Substitutions in a minibinder against exodeoxyribonuclease 7 small subunit

The target is exodeoxyribonuclease 7 small subunit from Eubacteriales: MNQQNKEIPVSELTFEESLKELENIVSRLESNNLTLDEALELFKRGISLSAHCSAMLDKAEGLIKILTQDRDKYEEMPFDPLEGETNGF

Starting binder: MSPREKKLARLLQEAKDLIAQLQTMVAAFKAKFEEWGSTAAAWVANGKDPGLDKQKKVLIPQLKKMLKDIKKVNAELQGVLKKIGEVMQ

Co-folded model of the target and the binder:
């Protein structure tokens, strides 16, 4: 589970960071250097990362819809709809 | 509509289309990754059966290709988002 303080909570990762970690997870699961417990933890994290990517895309879709209808709102924040989020207010 | 407004509308539509594509691709990746997990669980439950090990291993190249494709489409999206930001300035 814990990788010596190296793992960032999934909710804090950007879309690109999530994809990079998914790529690493798949590569590690391909190797035969993992215990069963290690493989299970990596699999669980991969599922969480995939769900996080989906949620970020849903949010990005909503932001694009707002910008299409009300462009003034984008001027109040940086335009990076795939930036990671820590909670879902 | 001004040339700037026409460009922004086109870029927003491109972003919408790329996000929809990514939503489909990430969902497919998640489903395939869950298939890997189910196959791996069955592999353990059936005495590490060689047939199930082969099935599990066949899924890895598919997962890698899916992530490569997702990364490629995301790179296109990031380019479009950058252009949107530039037009809005």
């Amino acid at each position: 589970m814990n990788q010596q303080n190296k793992e960032i909570p999934v909710s804090e990762l950007t879309f690109e960071e999530s994809l990079k970690e998914l790529e690493n997870i798949v590569s590690r699961l391909e190797s035969n250097n993992l215990t069963l417990d290690e493989a299970l933890e990596l699999f669980k994290r991969g599922i969480s990362l995939s769900a996080h990517c989906s949620a970020m895309l849903d949010k990005a879709e909503g932001l694009i819809k707002i910008l299409t209808q009300d462009r003034d709102k984008y001027e109040e924040m940086p335009f990076d709809p795939l930036e990671g989020e820590t909670n879902g207010f | 509509m001004s040339p700037r407004e026409k460009k922004l509308a086109r870029l927003l539509q491109e972003a919408k289309d790329l996000i929809a594509q990514l939503q489909t691709m990430v969902a497919a990746f998640k489903a395939k990754f869950e298939e890997w997990g189910s196959t791996a669980a069955a592999w353990v439950a059936n005495g590490k059966d060689p047939g199930l090990d082969k099935q599990k291993k066949v899924l890895i190249p598919q997962l890698k290709k899916m992530l490569k494709d997702i990364k490629k489409v995301n790179a296109e999206l990031q380019g479009v988002l950058k252009k949107i930001g530039e037009v809005m300035q």

All structures and binding effects described here are computed, and none is measured.

Q: What happens to binding when the binder carries Q23Y?

A: Predicted binding deteriorates. Q23, on the binder's first helix, rests against target L57 and hydrogen-bonds to target D58 and E61. With tyrosine, the complex cannot be modelled reliably, perhaps because the ring fits this acidic spot poorly. The starting design remains the reference, meaning the best design so far.

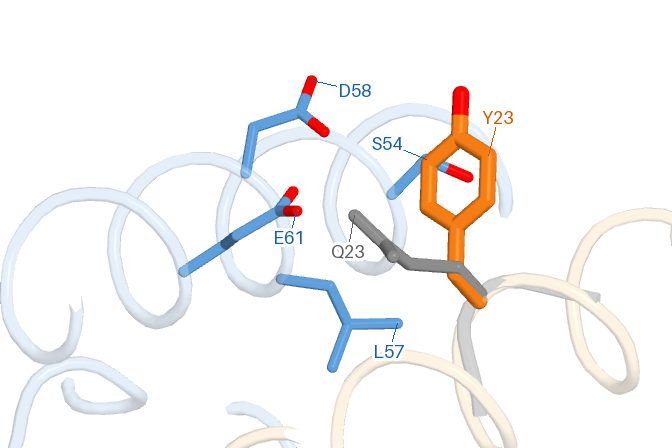
Q23Y beside target L57, D58 and E61, with the old side chain gray, the new one orange and target residues blue. Dashes in these pictures mark polar contacts in a single prediction; the discussion ignores those that don't recur across predictions.

Q: Is it true that L12I+A15D would leave binding unaffected?

A: Yes, predicted binding is essentially unaffected. Binder L12 lies against target I64 and L67, whereas isoleucine only grazes I64 and T68. Binder M88 loses target L67, but D15 keeps alanine's contact with target I64, and binder K16 and I19 join it, possibly compensating. The reference stays.

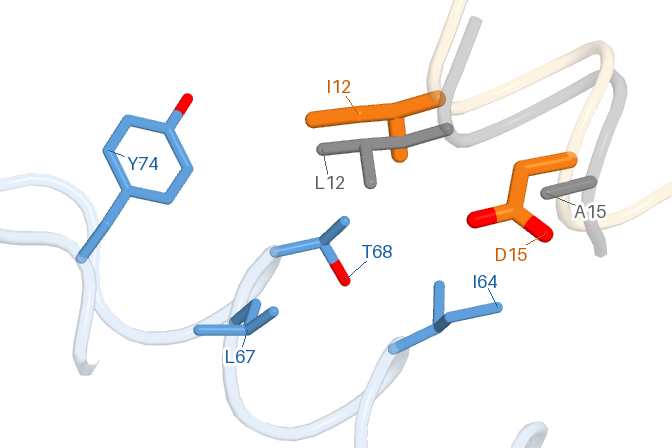
L12I+A15D with target I64, L67 and T68.

Q: Does L67K make the binder bind better?

A: No, it is predicted to bind worse. Binder L67, on the second helix, sits against target L22 and E23. The lysine variant has no dependable placement. Partly burying a charge probably costs more than the nearby glutamate can repay.

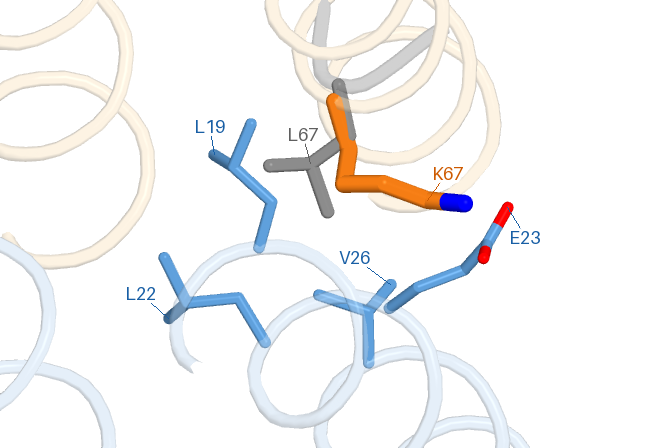
L67K laid onto the earlier design's pose, with target L19, L22, E23 and V26.

Q: Is Q23K an upgrade over the reference?

A: Yes, it is a predicted upgrade and becomes the reference. Lysine keeps the contact with target L57, lies along E61, and replaces the hydrogen bonds to D58 and E61 with salt bridges. A flexible chain with a positive tip seems to suit this site better than neutral glutamine or bulky tyrosine.

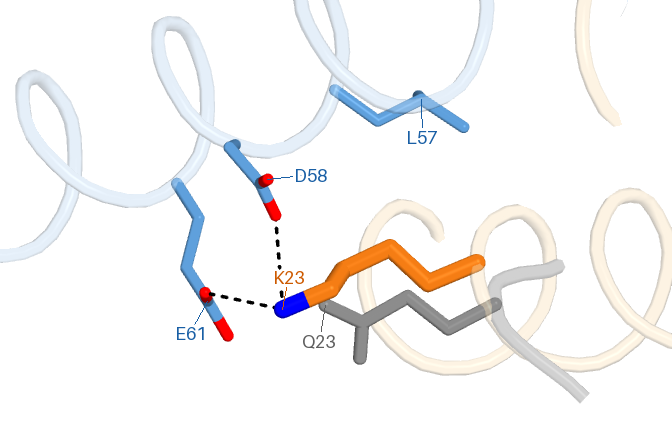
Q23K with target L57, D58 and E61.

Q: If the F33M+K57H variant were made, would it lose grip on the target?

A: Yes, its grip is expected to loosen. Binder F33 nestles among target L29, F43, G46 and I47, of which methionine retains only F43. Binder position 57 merely brushes the target before and after. Losing the ring is the likelier cause, though this round does not separate the substitutions.

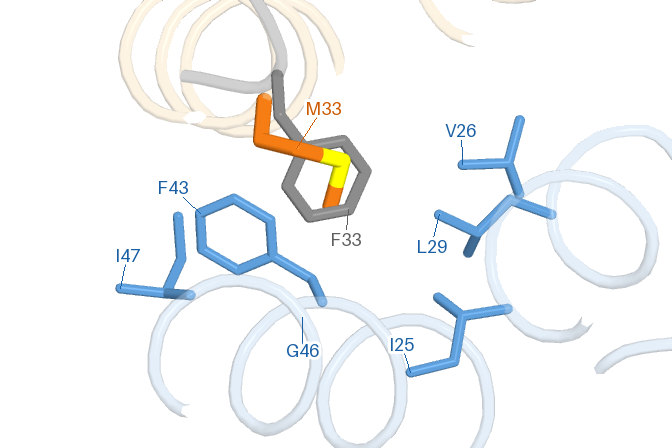
F33M with target L29, F43, G46 and I47.

Q: True or false: L12V+F33H would outperform the reference.

A: False, it is predicted to underperform badly, and no trustworthy bound structure emerges. Valine shortens the side chain facing target I64 and L67, while histidine brings a smaller, polar ring to the greasy patch around target F43. Either could undermine the interface.

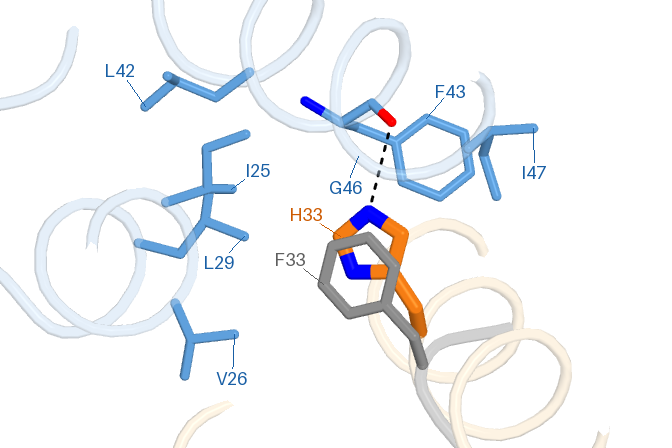
F33H with target L29, F43, G46 and I47.

Q: What happens to binding with K30G+N74S?

A: Predicted binding improves greatly, and both substitutions enter the reference. Glycine gives up most of lysine's contact with target S50. Serine stays against target F15 but drops asparagine's hydrogen bond to target E16, while binder L81 picks up target F79. These contacts do not readily explain the gain, although smaller side chains might relieve crowding.

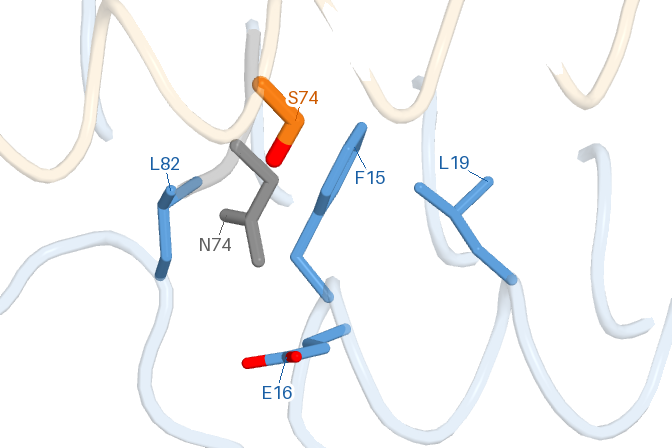
N74S with target F15, E16 and L19.

Q: Would W36Y+I70L leave binding unaffected?

A: No, computed binding drops. At binder position 36, tyrosine keeps target L29 but misses F43, which tryptophan reaches. At position 70, leucine keeps target L19 but loses F15. Binder V26 gains target F15 and C53, while binder L81 and I84 lose target F79. Either substitution may worsen the hydrophobic fit.

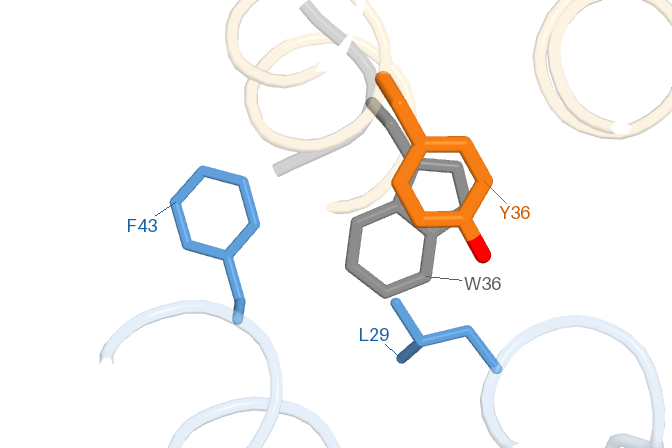
W36Y with target L29 and F43.

Q: Does L12I+E34M make the binder bind better?

A: No, modelled binding is worse. Binder position 12 shifts from target I64 and L67 to T68, and binder L8 loses target R71. Methionine touches target I47, as glutamate does. The shift looks unhelpful, but L12I was part of a neutral pair earlier, so the cause is uncertain.

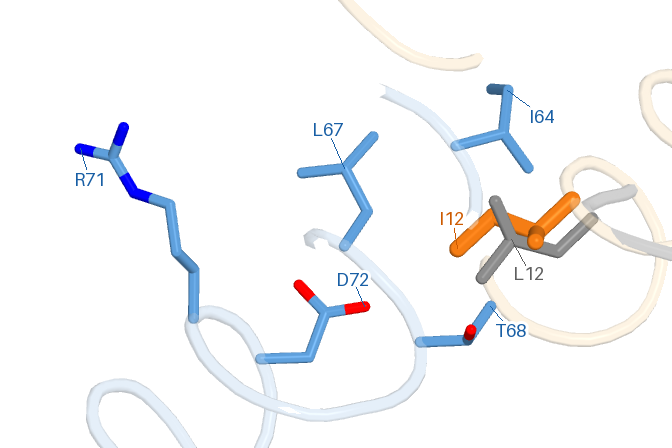
L12I with target I64, L67, T68 and R71.

Q: Is I70V an upgrade over the reference?

A: No, it is a predicted downgrade. Both side chains touch target F15 and L19, so the contacts alone give no explanation. Valine is one carbon smaller and may fill the space less snugly.

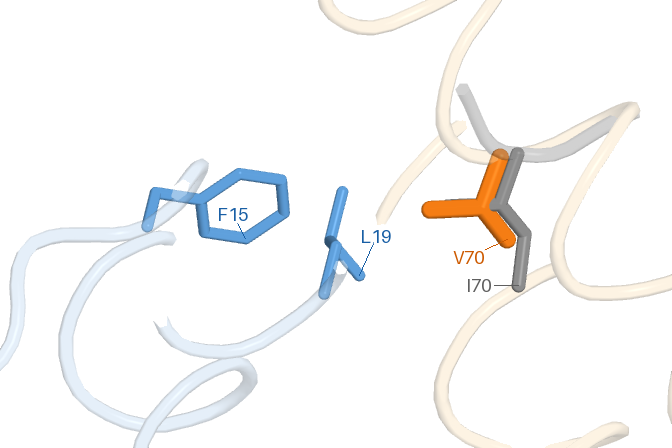
I70V with target F15 and L19.

Q: Would the I70Y variant lose grip on the target?

A: Yes, its predicted grip loosens sharply. Tyrosine still meets target F15 and L19, but other contacts rearrange: binder V26, K64 and K71 lose target L57, V26 and L19, respectively. The large ring plausibly pushes the helices out of their preferred fit.

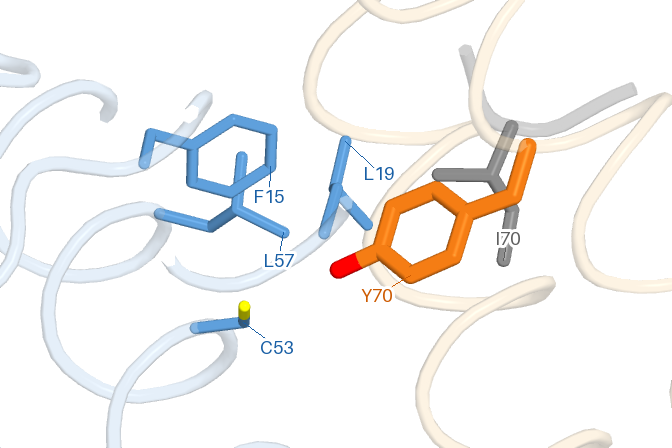
I70Y with target F15, L19, C53 and L57.

Q: True or false: A15T+L81F would outperform the reference.

A: False, it is expected to fall far short. Binder L81 touches target F79, P81 and L82, whereas phenylalanine holds only P81. Threonine keeps target I64, but binder L12 loses target I64 and L67, and binder M88 also loses that leucine. Added bulk at either site may displace this part of the target.

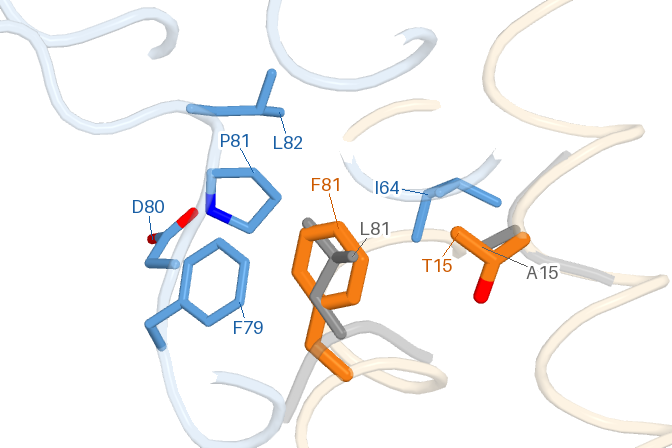
A15T+L81F with target I64, F79, P81 and L82.

Q: What happens to binding when the binder carries L77M?

A: Binding is predicted to deteriorate. Leucine only skims target L82, while methionine reaches target L57. The new contact does not explain the loss, though holding a more flexible side chain in place may carry a cost.

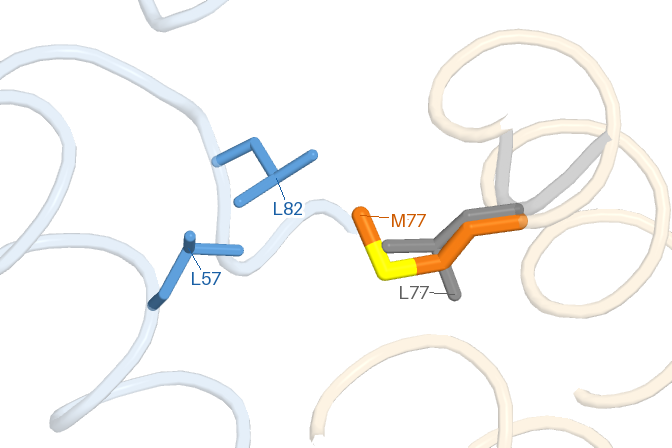
L77M with target L57 and L82.

Q: Is it true that E34M+K71I would leave binding unaffected?

A: No, predicted binding rises, and the pair joins the reference. Binder position 34 stays against target I47. Isoleucine at 71 keeps target L19 and E23 but gives up the salt bridge to E23, and binder I70 loses target F15. Nonpolar side chains may better suit target I47 and L19, but neither substitution is tested alone.

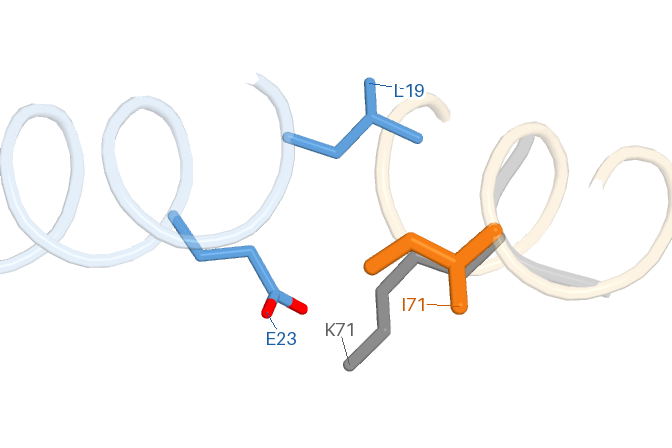
K71I with target L19 and E23.

Q: Does F29Y+F33I make the binder bind better?

A: No, it is predicted to bind far worse. Tyrosine keeps target L22 but loses V26, and isoleucine keeps target F43, G46 and I47 but loses L29. Binder I60 also slides from target V26 to L29. The added hydroxyl, the missing ring or both may spoil the hydrophobic packing.

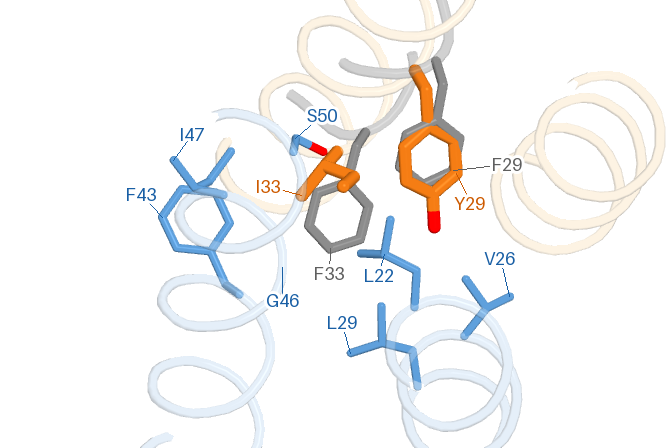
F29Y+F33I with target L22, V26, L29, F43 and I47.

Q: Is I71L an upgrade over the reference?

A: No, the prediction is a sideways move, so the reference keeps isoleucine. Leucine retains target L19 and loses E23, while binder I70 regains target F15. This site appears to accept either shape.

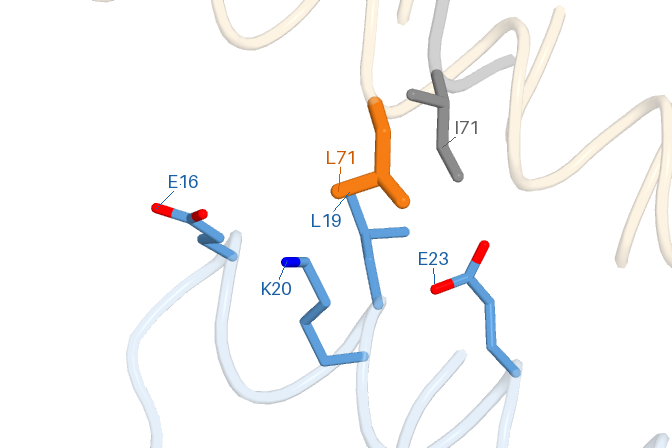
I71L with target E16, L19, K20 and E23.

Q: If the F29K variant were made, would it lose grip?

A: Yes, its modelled grip loosens. Binder F29 covers target L22 and V26, and lysine leaves both to hydrogen-bond with target S50. That polar contact seems a poor exchange for a buried ring.

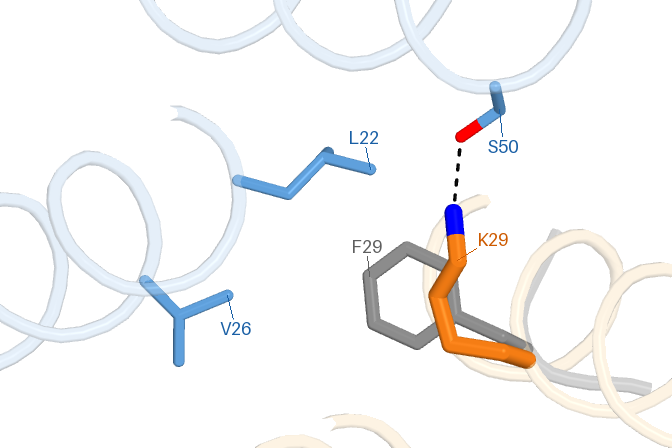
F29K with target L22, V26 and S50.

Q: True or false: S74A would outperform the reference.

A: False, the two are predicted to tie, and serine stays. Alanine touches target F15 just as serine does, suggesting that the hydroxyl matters little.

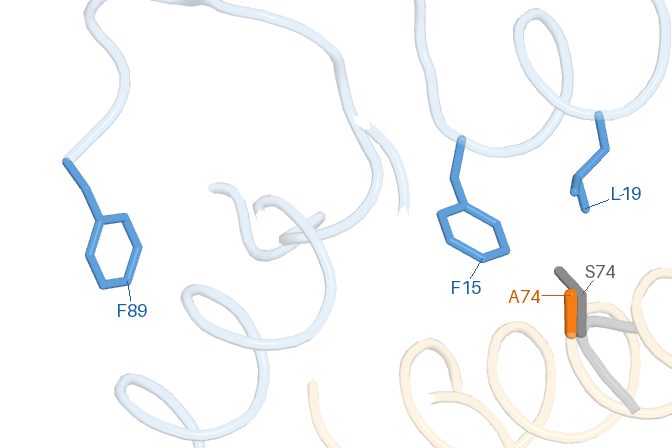
S74A with target F15, L19 and F89.

The best design overall carries Q23K+K30G+E34M+K71I+N74S. Its interface is modelled with confidence, and it is predicted to bind far better than the starting binder.

Final binder: MSPREKKLARLLQEAKDLIAQLKTMVAAFGAKFMEWGSTAAAWVANGKDPGLDKQKKVLIPQLKKMLKDIIKVSAELQGVLKKIGEVMQ

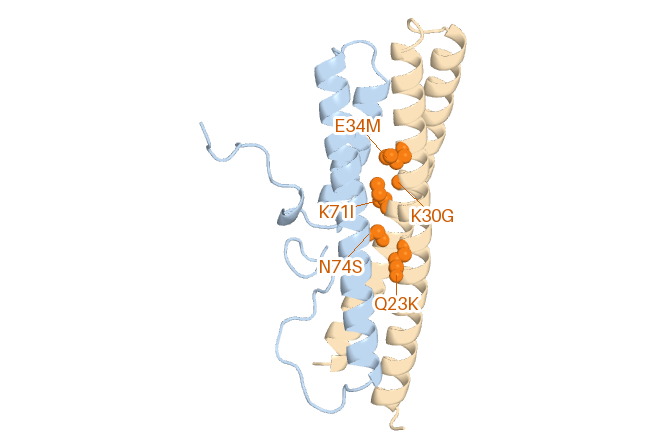
The whole final complex, with the target pale blue, the binder pale orange and side chains that differ from the start as orange spheres.

For this target, the predictions favor a closely fitted hydrophobic face across two binder helices. On the first, they favor the aromatic F29 against target L22 and V26, and F33 and W36 against the patch around target L29 and F43. On the second, they favor leucine at 67 beside target L22, and isoleucine at 70 beside target L19, where both valine and tyrosine fare worse. Binder L12 and A15 near target I64, and L81 at the target's P81 loop, seem worth keeping, though that evidence comes from paired substitutions.

The clearest predicted gain from a single substitution is lysine at binder position 23, facing target D58 and E61. As pairs, small residues at 30 and 74 and nonpolar ones at 34 and 71 are also favored. The predictions argue against lysine at binder positions 29 and 67, tyrosine at 23 and 70, methionine at 77, and the tested combinations that replace F33.